# Fitting a nanobody to a phage tail assembly chaperone

The site on this phage tail assembly chaperone from Eikenella corrodens mixes aromatic side chains with acidic and basic ones, mostly on helices. A binder has to cover the nonpolar surfaces while finding partners for the polar groups it shields from water.

Target sequence: MAEAERQARRYFKLHKPIKDREQSKWDALEQIYQQTGIRKPDLDNPPVIPPAVTHVWAWFFELNRARQSGMGLNPLSWGEIDAYCRLTGQRMQRWELNLLVIFDTAFLDVMQKDETEVKEGLDNAETDV

Starting nanobody: QVQLVETGGGLVQAGGSLRLSCAASGRTISNYDMAWFRQAPGTEREFVALITFVDLTYYADSVKGRFVISRDNDKNMAYLQMNSLKSEDTAIYYCGALYGFFTGLPFEASGYKYWGQGTQVTVSS

Backbone model:
């Protein structure tokens, strides 16, 4: 549980869109590698979801694709999860549901975090002018 | 920027098989949804198969049970194994890529930013 949550948060931070761009931090790191040959640490040690729970990881992304959102991101509802199970024939055990909620909580936390805490990119911006 | 190149198209007899390959460059495809679409003369590109970045697969009803999509992230390749080919499968086949984390439209051609040039598949009776 704790390791899966930790790796999920790393994944979300690396792969969320940079504000006002159609690019993630991961995409930028690959671009640096292609242009310079330099592999930043997160390329060498990417987030790895524990194999035992990759099925819950896949369920999260299917549900996330269909997530209802208003002015902001809302948690996955029990109704959405129930509909997913009925339409796909998936049966979820309690620990799987608990992990799904943990992934959703981590996702919402990362997606709603203020960009003002992105300090490393600011140092590099001075050299690009 | 993802560049995609399809190979493996050609002329094949009905009932035969072909394997299409999609070679990606510029980015690793491990975080991309990879899809095959096809276009016959006078039609729009239609969805054929999708493999998501978390390895879930989806197929158009017309090809389900006959086609198998797969990926090899180490080789930066996606594949479409086409079995029991029919004349209706004759089309130009396109490989598309969509960043998986961005909530896009993976079943619609309009949802894809990156495309290959296409490879012709012709199924003769």
């Amino acid at each position: 549980m704790a390791e899966a949550e930790r790796q999920a948060r790393r994944y979300f931070k690396l792969h969320k869109p940079i504000k006002d761009r159609e690019q993630s931090k991961w995409d930028a790191l690959e671009q640096i590698y292609q242009q310079t040959g330099i592999r930043k640490p997160d390329l060498d040690n990417p987030p790895v979801i524990p194999p035992a729970v990759t099925h819950v990881w896949a369920w999260f992304f299917e549900l996330n694709r269909a997530r209802q959102s208003g002015m902001g991101l809302n948690p996955l509802s029990w109704g959405e999860i129930d509909a997913y199970c009925r339409l796909t024939g998936q049966r979820m055990q309690r620990w799987e549901l608990n992990l799904l909620v943990i992934f959703d909580t981590a996702f919402l936390d990362v997606m709603q975090k203020d960009e003002t805490e992105v300090k490393e990119g600011l140092d590099n911006a001075e050299t690009d002018v | 920027q993802v560049q995609l190149v399809e190979t493996g198209g050609g002329l094949v007899q009905a009932g035969g098989s072909l394997r299409l390959s999609c070679a990606a460059s510029g980015r690793t495809i491990s975080n991309y949804d990879m899809a095959w679409f096809r276009q016959a003369p006078g039609t729009e590109r239609e969805f054929v198969a999708l493999i998501t970045f978390v390895d879930l697969t989806y197929y158009a009803d017309s090809v389900k049970g006959r086609f198998v999509i797969s990926r090899d992230n180490d080789k930066n390749m996606a594949y479409l194994q086409m079995n029991s080919l029919k004349s209706e499968d004759t089309a130009i086949y396109y490989c598309g890529a969509l960043y998986g984390f961005f909530t896009g439209l993976p079943f619609e051609a309009s949802g894809y930013k990156y495309w290959g040039q296409g490879t012709q598949v012709t199924v003769s009776s």

Both the structures and the outcomes here are computed predictions about the interface, not measurements. Numbering runs sequentially along each chain, without an antibody scheme. Each design edits the reference, meaning the best design so far, and is compared with it. Edited residues always belong to the nanobody.

## 1. Leu56 to Met

In CDR2, Leu56 rests against the target's Ala58 and Glu62. With methionine here, predicted affinity rises, and this design becomes the reference.

Met56 touches the same residues, so the contacts do not explain the gain. Its unbranched, flexible chain may settle more easily against the helix.

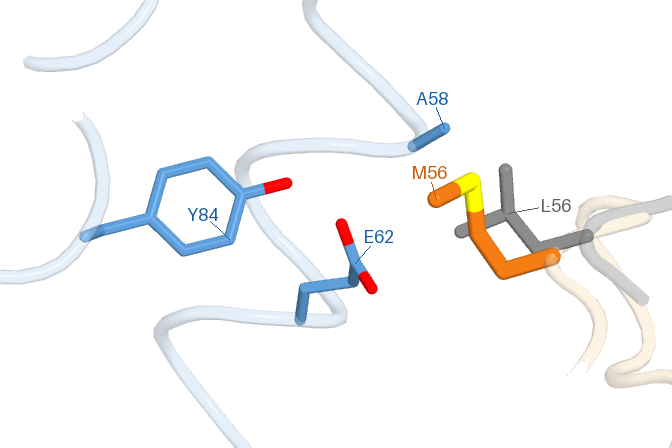
Leu56 to Met near the target's Ala58, Glu62 and Tyr84, with the old side chain gray, the new one orange and target residues blue. Throughout, dashed lines are the polar contacts of just the one model drawn; the text counts only contacts that most of the models share.

## 2. Gly26 to Pro

The backbone of Gly26, in CDR1, hydrogen bonds to the target's Gln34. Proline makes a poorer predicted binder, so glycine stays.

Pro26 lies against Gln34 without that bond. The nanobody's Arg27 gains a salt bridge to the target's Glu30, but neighboring Thr28 loses its hydrogen bonds to that glutamate. Proline restricts the backbone and has no amide hydrogen, which probably disturbs this stretch of the loop.

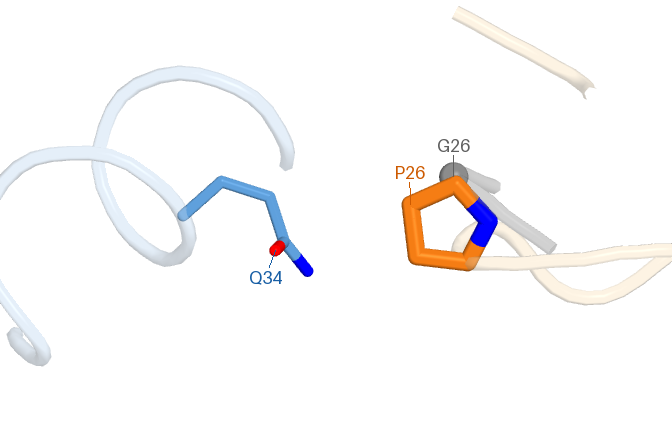
Gly26 to Pro beside the target's Gln34.

## 3. Gly111 to Ser

Gly111 sits in CDR3 and has no lasting contact with the target. The modelled interaction gets much weaker with serine, and the edit is dropped.

Ser111 makes no steady contact either, yet the nanobody's Phe102 loses touch with the target's Glu22 and Gln23. Glycine may permit a backbone shape that positions the rest of CDR3.

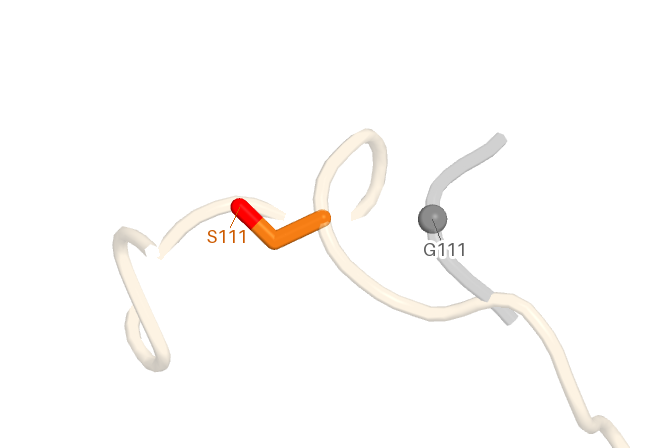
Gly111 to Ser, with no target residue close enough to be drawn.

## 4. Thr28 to Gln and Phe53 to Met

Thr28 in CDR1 hydrogen bonds to the target's Glu30 through both backbone and side chain, while Phe53 in CDR2 leans on the target's Tyr11 and Phe61. Together the edits are expected to hurt badly, and neither is kept.

No reliable binding arrangement emerges. Losing a short, well-placed hydroxyl or a flat aromatic face could be responsible, but the effects cannot be separated.

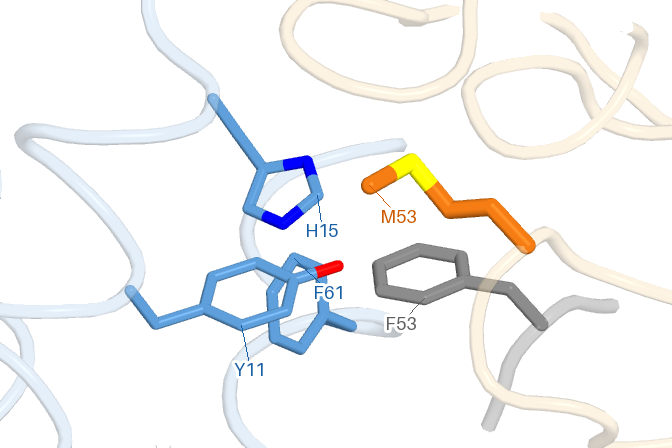
Phe53 to Met among the target's Tyr11, His15 and Phe61.

## 5. Asp55 to Gly

Asp55, in CDR2, makes no consistent contact with the target. Predicted affinity falls sharply with glycine, so the reference stands.

The complex can no longer be modelled with confidence, and direct contacts offer no explanation. Glycine may loosen the turn that presents the nanobody's Phe53 and Val54.

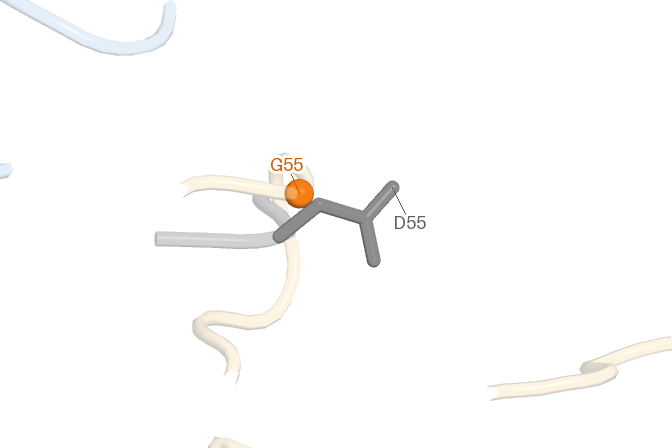
Asp55 to Gly, with no target residue near enough to show.

## 6. Asn31 to His

Asn31 in CDR1 hydrogen bonds to the target's Tyr11 and touches its His15. The histidine design is a better predicted binder and becomes the reference, carrying Met56 with it.

His31 keeps the hydrogen bond and fits against the target's Tyr11, His15 and Trp26. A polar ring seems to suit this aromatic cluster, adding surface while still bonding. The gain comes even though the nanobody's Gly26 loses its bond to the target's Gln34, and its Asp33 loses a salt bridge to the target's Arg65.

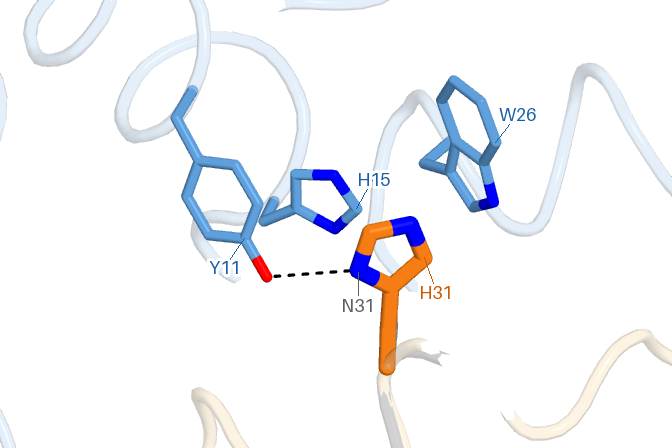
Asn31 to His beside the target's Tyr11, His15 and Trp26.

## 7. Phe101 to Ile

Phe101 in CDR3 nestles among the target's Phe12, His15, Lys16, Pro17, Phe61, Phe107 and Met111. Isoleucine weakens the modelled interaction and is not carried forward.

Ile101 reaches only Phe12, His15 and Phe107. Elsewhere the nanobody's Arg27, Met56 and Phe102 each lose some packing, while its Lys113 gains some against the target's Glu22. The smaller, branched side chain probably underfills the pocket.

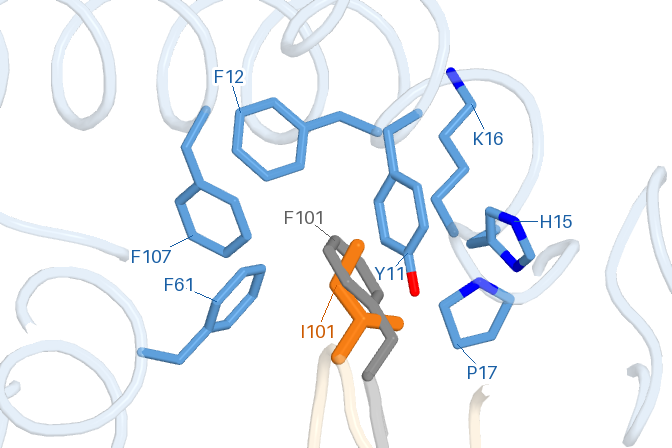
Phe101 to Ile amid the target's Tyr11, Phe12, His15, Lys16, Pro17, Phe61 and Phe107.

## 8. Met56 to Thr and Thr103 to Gln

Met56 lies against the target's Ala58 and Glu62, whereas Thr103 in CDR3 has no steady partner on the target. Predicted affinity rises with the pair, and both edits enter the reference alongside His31.

Thr56 touches only Glu62. Gln103 hydrogen bonds to the target's Asn64 and the backbone of its Phe61, and lies along Asn64 and Arg65. That arginine also gains a bond to the nanobody's Gly104 backbone and recovers its salt bridge with Asp33. The nanobody's Thr28 and Phe101 give up some packing. The new polar network is a plausible source of the gain, although neither edit is tested alone here.

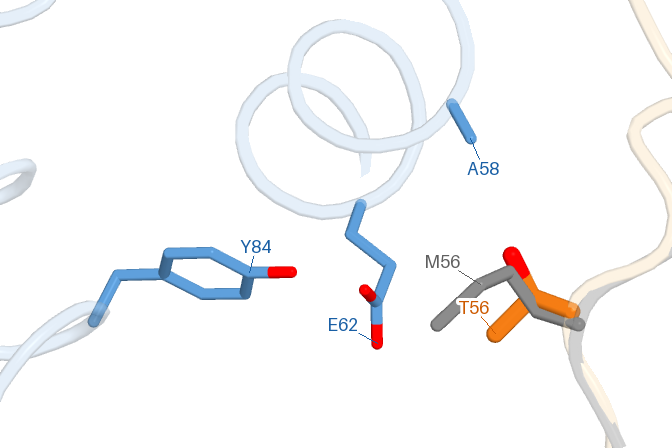
Met56 to Thr near the target's Ala58, Glu62 and Tyr84.

## 9. Phe53 to Tyr and Gln103 to Phe

Phe53 contacts the target's Tyr11 and Phe61, and Gln103 bonds to the target's Asn64 and Phe61 backbone. This design is a far poorer predicted binder and is set aside.

Its placement on the target is uncertain. Phenylalanine cannot make the glutamine's hydrogen bonds, and tyrosine may push a hydroxyl into a snug aromatic contact. Either could account for the loss.

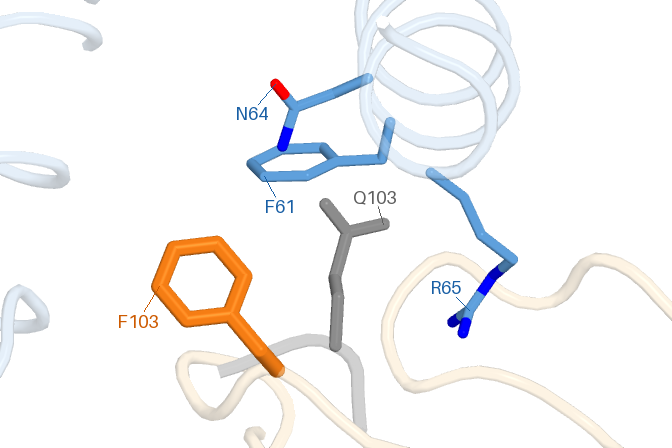
Gln103 to Phe, laid onto the earlier design's pose, with the target's Phe61, Asn64 and Arg65.

## 10. Phe101 to Leu and Gln103 to Pro

Phe101 occupies the target's aromatic pocket, and Gln103 bonds to the helix bearing the target's Asn64. The modelled interaction becomes far weaker, so both original residues remain.

No trustworthy complex is predicted. Leucine may underfill the pocket, as isoleucine seems to, while proline removes the side-chain amide and constrains CDR3. Their shares of the loss are unknown.

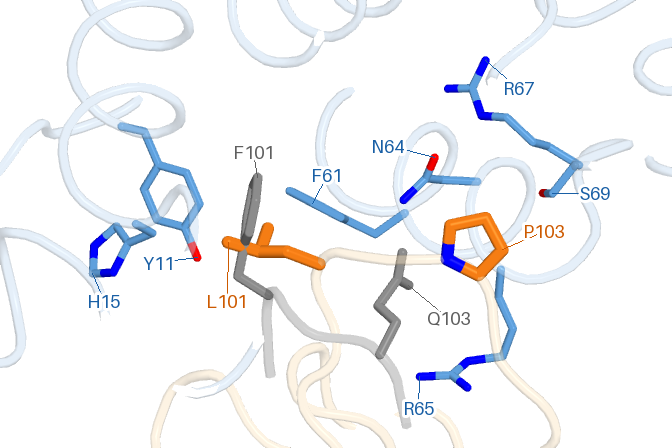
Phe101 to Leu and Gln103 to Pro, with the target's Tyr11, His15, Phe61, Asn64, Arg65, Arg67 and Ser69.

## 11. Arg27 to Tyr

Arg27 in CDR1 forms a salt bridge with the target's Asp27, runs along its Glu30 and Gln31, and hydrogen bonds to its Gln34. Tyrosine is expected to hurt greatly, and the reference is unchanged.

Tyr27 touches only Glu30. The nanobody's Gly104 also loses its bond to the target's Arg65, though Phe101 regains the target's Pro17. This acidic helix face appears to need a long, positively charged partner, which a neutral ring cannot supply.

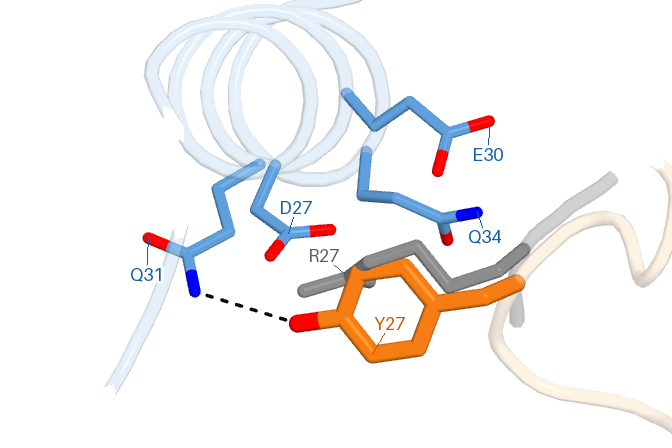
Arg27 to Tyr facing the target's Asp27, Glu30, Gln31 and Gln34.

## 12. His31 to Leu

His31 hydrogen bonds to the target's Tyr11 and also sits against its His15 and Trp26. With leucine, predicted affinity drops steeply, so histidine is retained.

The modelled complex is too uncertain to yield contacts. Asparagine and histidine both bond to Tyr11 and leucine's side chain cannot, which suggests that nonpolar bulk alone is insufficient here.

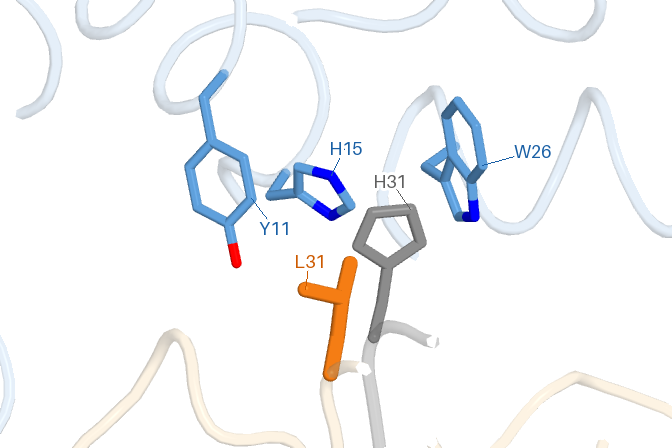
His31 to Leu next to the target's Tyr11, His15 and Trp26.

## 13. Asp33 to Tyr and Phe101 to Tyr

Asp33 in CDR1 pairs with the target's Arg65, while Phe101 fills the pocket around the target's Phe12 and Phe107. The result is a much poorer predicted binder, and both edits are discarded.

No dependable binding position is found. One edit removes the charge needed for the salt bridge, and the other adds a hydroxyl that the largely nonpolar pocket may not accommodate. Either or both could matter.

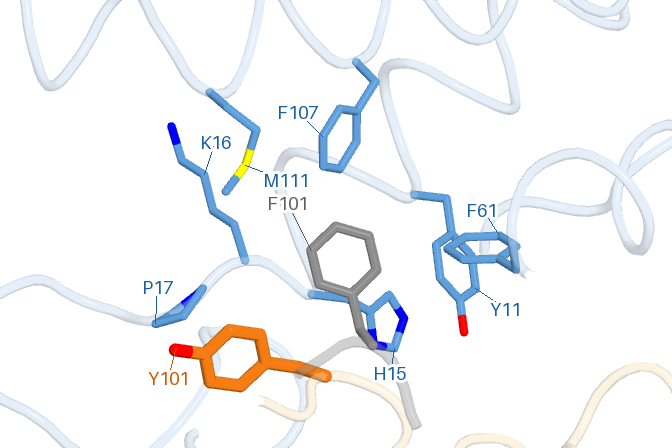
Phe101 to Tyr, laid onto the earlier design's pose, with the target's Tyr11, His15, Lys16, Pro17, Phe61, Phe107 and Met111.

## 14. Gln103 to Ser

Gln103 reaches the target's Phe61 backbone, Asn64 and Arg65. The modelled interaction gets weaker with serine, so glutamine stays.

Ser103 only grazes Arg65, and the nanobody's Gly104 loses its bond to that arginine, although Phe101 picks up the target's Pro17. Serine is polar but probably too short, as threonine seems to be. This supports a real contribution from glutamine in design 8.

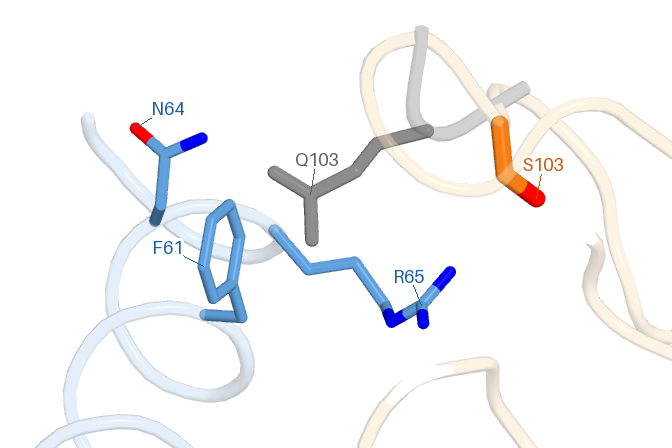
Gln103 to Ser near the target's Phe61, Asn64 and Arg65.

## 15. Tyr99 to Gln

Tyr99 in CDR3 both hydrogen bonds to and rests on the target's His15 and Ser24. Predicted affinity falls a long way with glutamine, and the edit is not kept.

Gln99 merely brushes the target's His15, Ser24 and Asp27, and the nanobody shifts position. Its Phe102 now meets the target's Phe107, while its Arg27 loses the target's Glu30, Gln31 and Gln34. The rigid ring likely holds its hydroxyl in place and steadies the whole orientation.

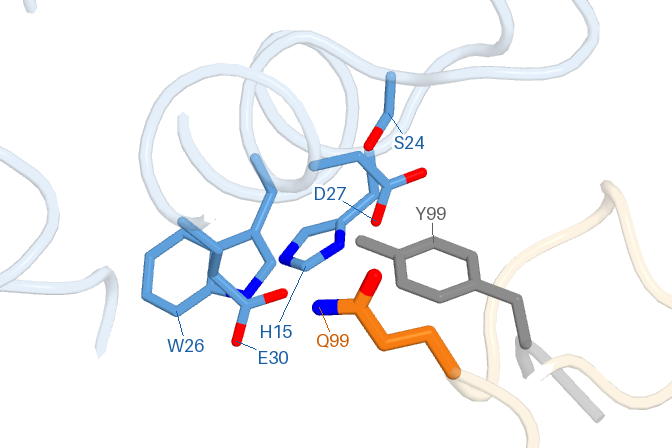
Tyr99 to Gln with the target's His15, Ser24, Trp26, Asp27 and Glu30.

## 16. Phe53 to Leu and Phe101 to Tyr

Phe53 and Phe101 both touch the target's Tyr11 and Phe61, with Phe101 extending into the pocket. The combination is expected to hurt severely, leaving the reference as it is.

The nanobody cannot be placed with confidence. Tyr101 also appears in design 13, which casts suspicion on its hydroxyl, but it is never tried alone, and losing the ring at position 53 could matter as much.

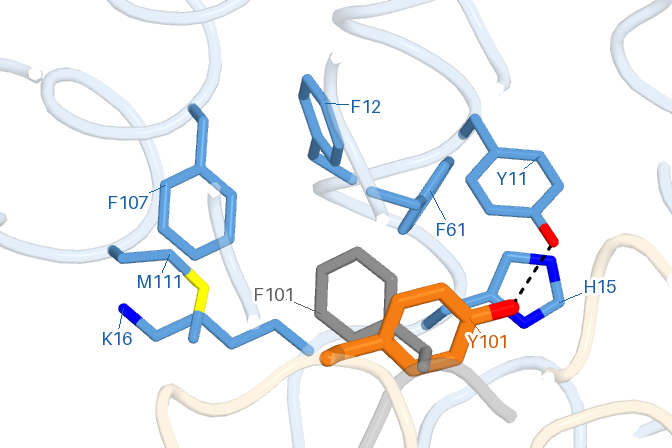
Phe101 to Tyr among the target's Tyr11, Phe12, His15, Lys16, Phe61, Phe107 and Met111.

## What the predictions favor

Design 8 is the best overall, differing from the start by Asn31 to His, Leu56 to Thr and Thr103 to Gln. It is a far better predicted binder than the starting nanobody, and its interface is modelled with confidence.

Final nanobody: QVQLVETGGGLVQAGGSLRLSCAASGRTISHYDMAWFRQAPGTEREFVALITFVDTTYYADSVKGRFVISRDNDKNMAYLQMNSLKSEDTAIYYCGALYGFFQGLPFEASGYKYWGQGTQVTVSS

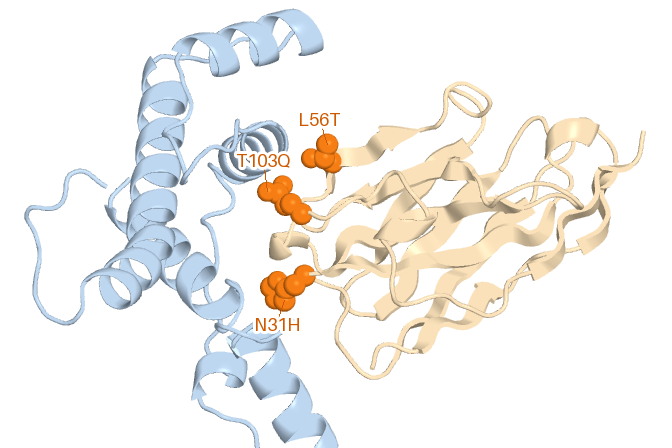
The whole final complex, with the target pale blue, the nanobody pale orange and side chains that differ from the start as orange spheres.

At the target's aromatic center, the predictions favor phenylalanine at nanobody position 101, a hydrogen-bonding ring at 31 and tyrosine at 99. Phe53 also looks worth keeping, although it is only ever changed alongside another residue.

Around that center, they favor matched charges and polar groups with enough reach. The nanobody's Arg27, Asp33 and Lys113 pair with the target's Asp27, Arg65 and Glu22, respectively, and of these only Arg27 is tested alone. Nanobody position 103 prefers a long amide that reaches the target's helix, while position 56 appears more tolerant.

The predictions argue against shrinking the aromatic anchors, swapping hydrogen-bonding side chains for nonpolar ones, or putting proline at nanobody position 26. They also favor keeping the nanobody's Asp55 and Gly111, which make no steady target contact but may shape the loops that do.